Substitutions in a minibinder against a LysR family transcriptional regulator

The target is a LysR family transcriptional regulator.

Target sequence: MDKNQKQKIISFMKELLNSNEKLDCGSAFKIAKKFNVDIEKIGQLANENNIKIDNCELGQFGHLDFEKAKIEVLKSIEPSLDQKRRIFCQDARDIAKEGCGLKSMRSALKAYKIDVKYCKLGCFKEKKGKKFIVRTKTWIENADGDLLFGKGKTELLELIGQTGSLLHASKLMGINYKKAWMHLQILQKNSQEILVSTRQGRSKQSGTKLTPRAIELMENYSILQKDIEEYANKRFKELFLKEKK

Starting binder sequence: DDDLTPFERQLMAALENALRYLEENGATAEDYEQFLDHAEHLIENYPNIAREVRRIARRLRRRFGLD

The two are predicted to dock like this:
């Protein structure tokens, strides 16, 4: 769609604004037909120009009137419903166009409590339900139940690596220096690993560093946690957020 | 010194690194108290370094009037 056509469409939208300075849904479809443009692009242009859509022809918003709902209309839309009793805007419009008309369709959608899950003009993608997210925590223990990684143990090693100092790391964590030292000794004992090494002097190699083994273990722990989070997100979506189909 | 294990050498290096950190970063009285508390723990539990750790602690207390 070229620049001149966009400007003509925008000007025509502004001419068709209703008394509330909004563009009726029906008017948007007329514009799409007049200019031979996809309705989604009309919705995009309206949004880009701060023109709000009004009077959804399917009755999802606005003030269009309703009539007595007809059971025949419900029967015609049932094959297109998902398990949450929702229908695509396009499917509802197509069914209405072939038979009952838009007024009868929006009246049935309202009376039988059927939601539209995709507005062709972009006013809504789907009706918002409760939105949940999943979180995980992972830790590693030895066979006796002693904590090795996770639950703060990894943070201490990370800060030692970043600062070069157990004392500095303890201050950043807000814990007592002796307690931080004891946690580090317990971690090394329980993992049976040497995790830090300290070199005196003023060279760039001076201070406390993570050993190559500690770096490997921390990287492996990070990969493990990432993999668990990815799986948990996938399964959560499948178990708690899947649509009926 | 010649009889210290590699682990005991690491303890000494870490203690001196911590002391340098305090001296270079404007440490509070509480920071020095925590350092000295840790040093006392090392004296109690690591006899082979206890003399040297005690010497460091005494020097630090003198410097800050904590005798």
């Amino acid at each position: 769609m070229d620049k001149n056509q966009k400007q003509k469409i925008i000007s025509f939208m502004k001419e068709l604004l209703n008394s509330n300075e909004k563009l009726d849904c029906g008017s948007a479809f007329k514009i799409a037909k007049k200019f031979n443009v996809d309705i989604e692009k009309i919705g995009q242009l309206a949004n880009e120009n701060n023109i709000k859509i009004d009077n959804c022809e399917l009755g999802q918003f606005g003030h269009l009137d309703f009539e007595k709902a007809k059971i025949e209309v419900l029967k015609s839309i049932e094959p297109s419903l998902d398990q949450k009793r929702r229908i695509f805007c396009q499917d509802a419009r197509d069914i209405a166009k072939e038979g009952c008309g838009l007024k009868s369709m929006r009246s049935a959608l309202k009376a039988y409590k059927i939601d539209v899950k995709y507005c062709k003009l972009g006013c809504f993608k789907e009706k918002k339900g409760k939105k949940f997210i999943v979180r995980t925590k992972t830790w590693i223990e030895n066979a006796d139940g002693d904590l090795l990684f996770g639950k703060g143990k990894t943070e201490l090693l990370e800060l030692i690596g970043q600062t070069g100092s157990l004392l500095h790391a303890s201050k950043l964590m807000g814990i007592n220096y002796k307690k931080a030292w004891m946690h580090l000794q317990i971690l090394q004992k329980n993992s049976q690993e040497i995790l830090v090494s300290t070199r005196q002097g003023r060279s760039k190699q001076s201070g406390t560093k993570l050993t190559p083994r500690a770096i490997e273990l921390m990287e492996n722990y990070s990969i493990l946690q990432k993999d668990i989070e990815e799986y948990a997100n996938k399964r959560f979506k499948e178990l708690f957020l899947k649509e009926k189909k | 010194d010649d009889d210290l294990t590699p682990f005991e050498r690491q303890l000494m290096a870490a203690l001196e690194n911590a002391l340098r950190y305090l001296e270079e970063n404007g440490a509070t009285a509480e920071d020095y108290e925590q350092f000295l508390d840790h040093a006392e723990h090392l004296i109690e539990n690591y006899p082979n370094i206890a003399r040297e750790v005690r010497r460091i602690a005494r020097r630090l207390r003198r410097r800050f009037g904590l005798d």

Every structure here is computed, and every outcome comes from comparing predicted interfaces rather than from measurement.

1. What does Tyr21→Thr do in the binder's first helix, where the tyrosine rests against target Leu167 and His168? Prediction: The mutant is expected to be a weaker binder than the start, which remains the running best. It cannot be placed reliably on the target, perhaps because threonine lacks the ring's broad packing surface.

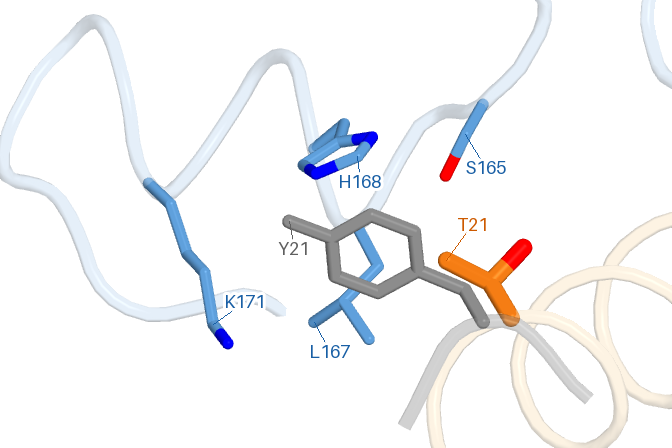
Tyr21→Thr, with the old side chain gray, the new one orange, and target Ser165, Leu167, His168 and Lys171 blue. Dashes in these pictures mark polar contacts in a single prediction; the text follows the consensus of the predictions, so the two can differ.

2. How does Leu11→Ile fare, at a first-helix position touching target Trp181? Prediction: The modelled interface improves, making this mutant the running best. Isoleucine still meets Trp181, and its different branching may fit the ring better. Binder Asn17 gains a hydrogen bond to target Gly201's backbone, while binder Glu16 loses one to target Gln200.

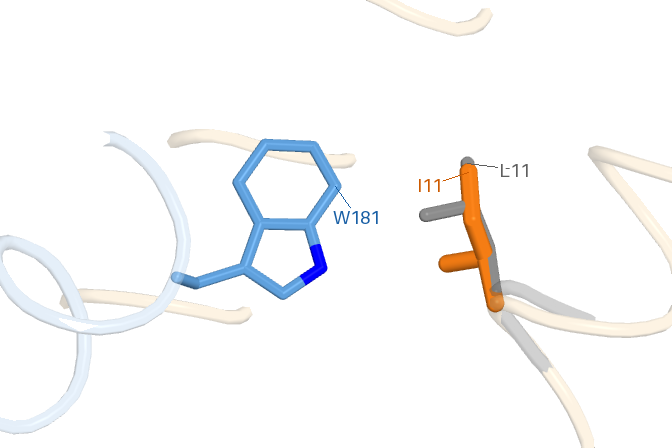
Leu11→Ile beside target Trp181.

3. Binder Leu42 meets target Trp181 from the second helix. What follows from Leu42→Met? Prediction: Computed binding goes down sharply, so leucine stays. No dependable binding arrangement emerges; flexible methionine may support the tryptophan less well than branched leucine.

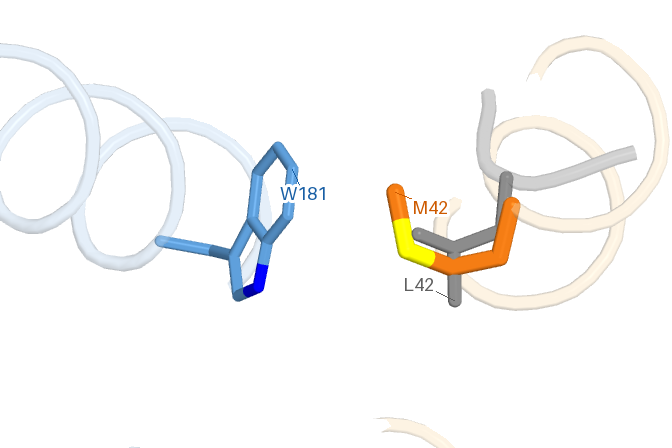
Leu42→Met beside target Trp181.

4. What about Met12→Leu + Asp37→Glu, where the first-helix methionine has no lasting target contact and the second-helix aspartate forms a salt bridge with target Lys178? Prediction: Predicted affinity is higher, and both substitutions join the running best. Leu12 grazes target Gln200, while Glu37 keeps the bridge and adds a hydrogen bond to target Asn176. Glutamate's longer reach may help, but neither substitution can be credited alone.

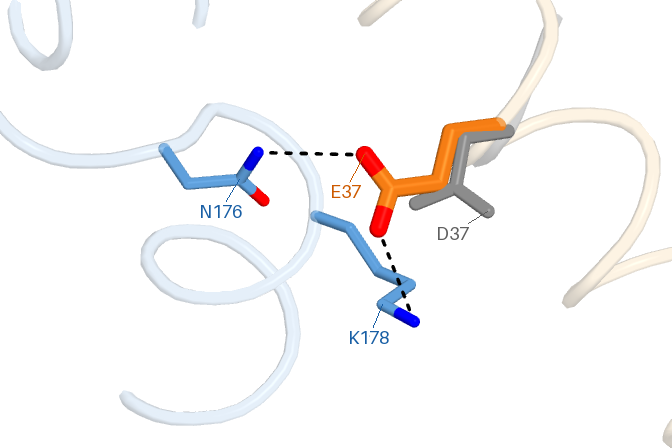
Asp37→Glu with target Asn176 and Lys178.

5. Binder Phe35, in the second helix, only brushes target Tyr177. What does Phe35→Trp bring? Prediction: The mutant is predicted to bind worse than the running best. Tryptophan makes equally slight contact, while binder Asn17 switches backbone partners on the target. The local contacts do not explain the loss.

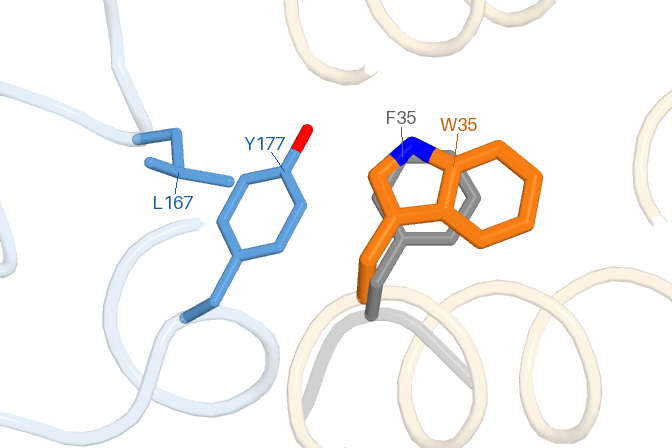
Phe35→Trp near target Leu167 and Tyr177.

6. How does Tyr21→Thr behave in the current running best, whose tyrosine still lies against target Leu167 and His168? Prediction: The modelled interface deteriorates greatly. Threonine touches and hydrogen-bonds to target Ser165 instead, apparently a poor exchange for the aromatic packing.

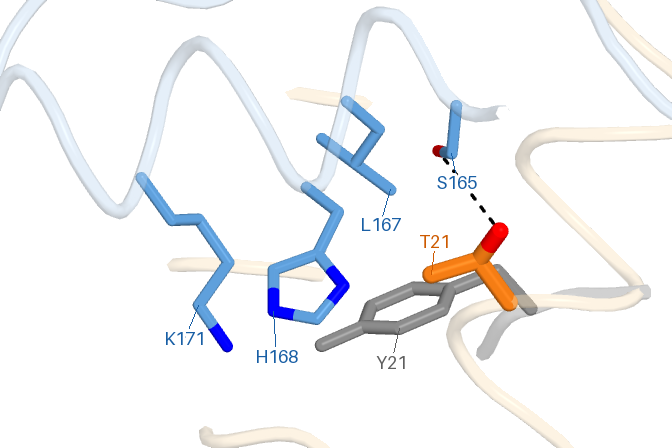
Tyr21→Thr with target Ser165, Leu167, His168 and Lys171.

7. What happens with Phe35→Glu, replacing the ring that grazes target Tyr177? Prediction: Predicted affinity is far lower, and the mutant's placement is uncertain. Since tryptophan also loses here, phenylalanine may supply a hydrophobic shape that supports the binder's own fold.

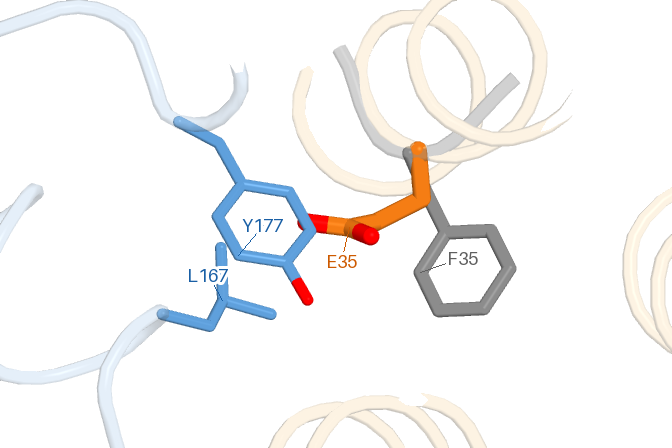
Phe35→Glu laid onto the earlier design's pose, near target Leu167 and Tyr177.

8. Binder Gln34, in the second helix, touches target Asn176 and hydrogen-bonds to target Tyr177's backbone. What is the effect of Gln34→Asp? Prediction: Computed binding goes down. Aspartate hydrogen-bonds to Asn176 but gives up the backbone bond, probably because it is shorter and lacks glutamine's amide.

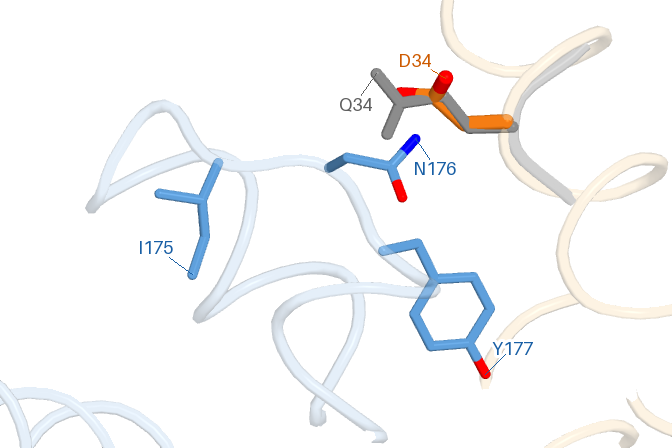
Gln34→Asp with target Ile175, Asn176 and Tyr177.

9. What comes of Ala14→Glu in the first helix, where alanine makes only glancing contact with target Tyr177 and Thr198? Prediction: This mutant is expected to be a stronger binder and becomes the running best. Glutamate lies against target Leu166 and Tyr177 and hydrogen-bonds to the tyrosine, suggesting that it fills spare room while anchoring its polar tip. Binder His41 also gains contact with target Met182.

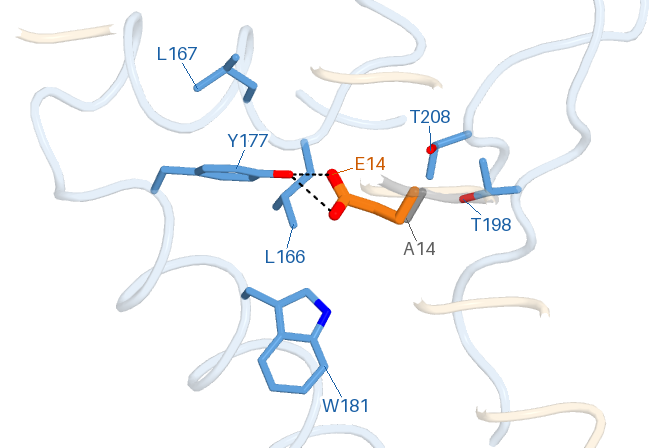
Ala14→Glu among target Leu166, Tyr177, Trp181 and Thr198.

10. In the binder's first helix, Asn17 hydrogen-bonds to target Gly164's backbone and touches target Thr198 and Gly207; binder Leu42 meets target Trp181. How does Asn17→Lys + Leu42→Val fare? Prediction: It is predicted to bind much worse. Lysine touches target Ser165 and Gly207 without that hydrogen bond, valine loses Trp181, and binder Gln10 loses its contact with target Ser197 and its bond to Thr198. Either substitution, or both, could be responsible.

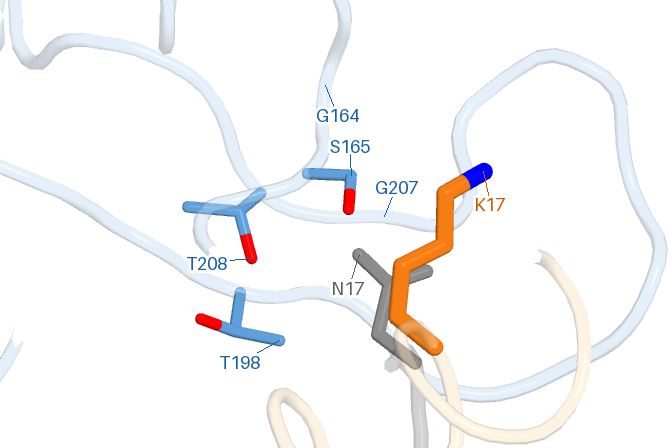
Asn17→Lys with target Gly164, Ser165, Thr198 and Gly207.

11. What does Glu14→Leu do, given that the glutamate touches target Leu166 and hydrogen-bonds to target Tyr177? Prediction: The modelled interface deteriorates, so glutamate stays. Leucine contacts target Leu166 and Thr208 but cannot hydrogen-bond to Tyr177, and binder His41 loses contact with target Trp181. Hydrophobic bulk alone seems insufficient here.

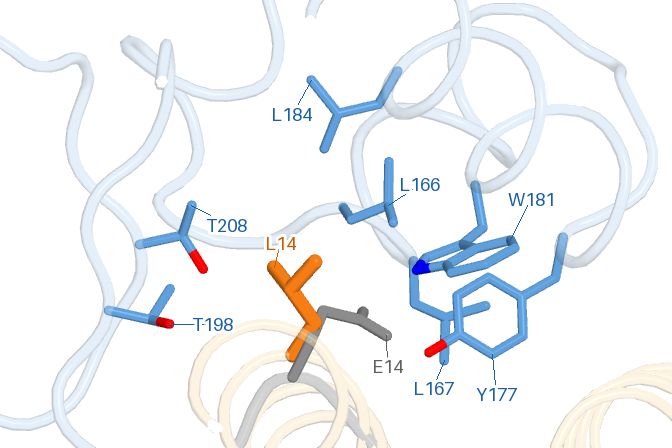
Glu14→Leu among target Leu166, Tyr177, Trp181 and Thr208.

12. What if Leu42→Tyr replaces the leucine resting on target Trp181? Prediction: The mutant is expected to be a much weaker binder. Tyrosine both touches and hydrogen-bonds to Trp181, but other contacts disappear, including binder Glu37's salt bridge with target Lys178. The larger ring may push the binder out of alignment.

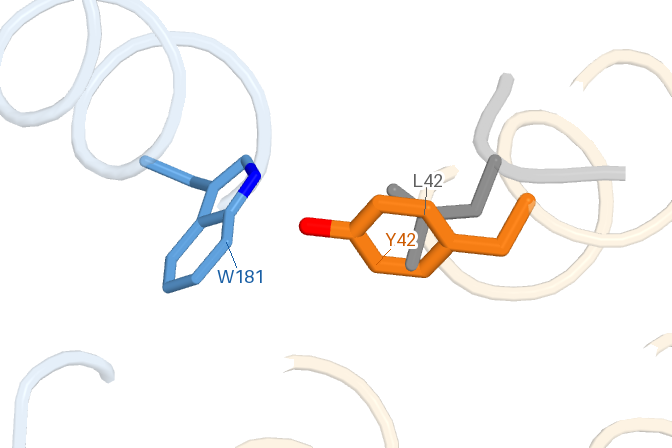
Leu42→Tyr beside target Trp181.

13. Binder Gln10, in the first helix, touches target Ser197 and hydrogen-bonds to target Thr198's backbone, while binder Glu37 engages target Asn176 and Lys178. What follows from Gln10→Leu + Glu37→Ala? Prediction: Computed binding goes down steeply. Leucine lies along the target strand from Val196 to Thr198 without the hydrogen bond, and alanine makes no lasting contact. Lost polar interactions are a likely cause, though the two effects cannot be separated.

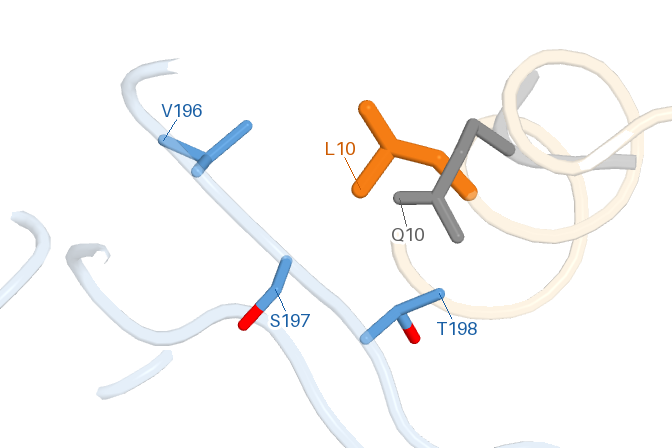
Gln10→Leu with target Val196, Ser197 and Thr198.

14. What is the effect of Phe7→Ser early in the first helix, where the ring meets target Trp181 and Gln185? Prediction: Predicted affinity is about the same, and the running best keeps phenylalanine. Serine has no persistent target contact, suggesting that the ring's packing contributes little overall.

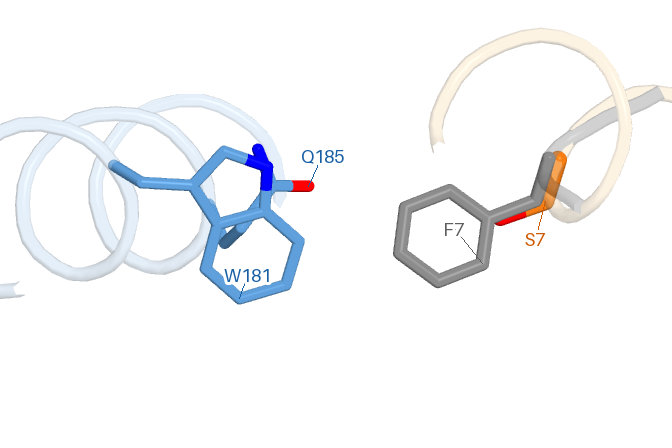
Phe7→Ser near target Trp181 and Gln185.

15. How does Glu14→Gln fare, putting a neutral amide where glutamate engages target Leu166 and Tyr177? Prediction: The mutant is predicted to bind worse. Glutamine instead hydrogen-bonds to target Trp181 and touches target Thr198. Alanine, leucine and glutamine all lack the bond to Tyr177, which may explain glutamate's advantage.

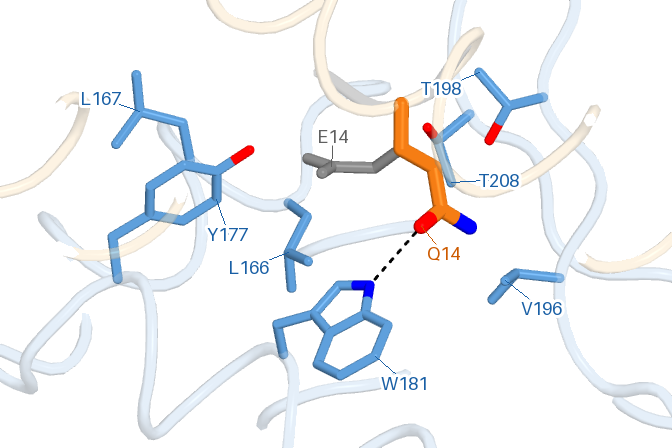
Glu14→Gln among target Leu166, Tyr177, Trp181 and Thr198.

16. What happens with Ala18→Arg in the first helix, where alanine sits against target Leu167 and Tyr177? Prediction: The modelled interface deteriorates severely. Arginine keeps Tyr177 but loses Leu167, binder Glu14 loses target Leu166, and binder Asn17 changes backbone partners. A long, charged side chain probably crowds this hydrophobic spot.

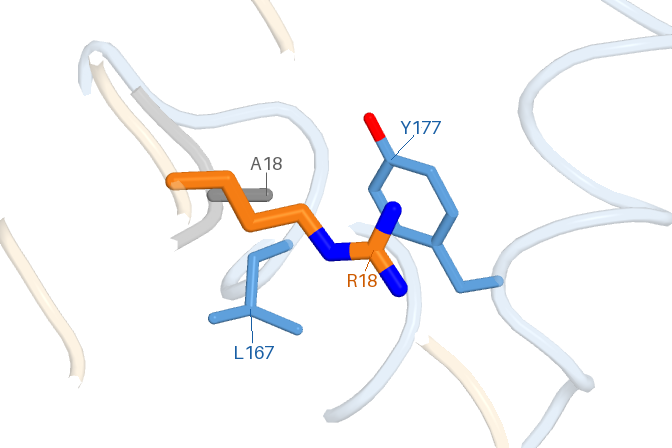
Ala18→Arg with target Leu167 and Tyr177.

The overall best is mutant 9, carrying Leu11→Ile + Met12→Leu + Ala14→Glu + Asp37→Glu. Its interface is modelled with confidence, and its predicted affinity is far higher than the start's.

Best binder sequence: DDDLTPFERQILAELENALRYLEENGATAEDYEQFLEHAEHLIENYPNIAREVRRIARRLRRRFGLD

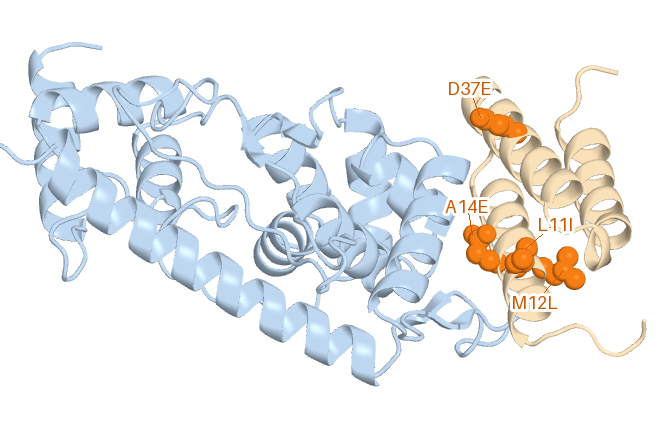
The whole complex, with the target pale blue, the binder pale orange and side chains that differ from the start as orange spheres.

The predictions favor two helices fitted closely around target Leu167, Tyr177 and Trp181. Against Leu167, they prefer a small binder residue at 18 and an aromatic ring at 21. Against Trp181, they prefer isoleucine at 11 and leucine at 42. Binder His38, His41 and Tyr46 also touch that ring but are untested, whereas binder Phe7 appears dispensable. Phenylalanine is favored at 35 despite its slight target contact.

Around this packing, the predictions favor polar side chains that reach specific partners: glutamate at 14 for target Tyr177's side chain, and glutamine at 34 for its backbone. Binder Gln10 and Asn17 bond to the target backbone, and binder Glu37 pairs with target Lys178, though their value is inferred only from paired substitutions. The changes to avoid, on these predictions, are a long charged residue at 18, a small one at 21, extra bulk or charge at 35, and replacing leucine at 42, even when the replacement adds a hydrogen bond.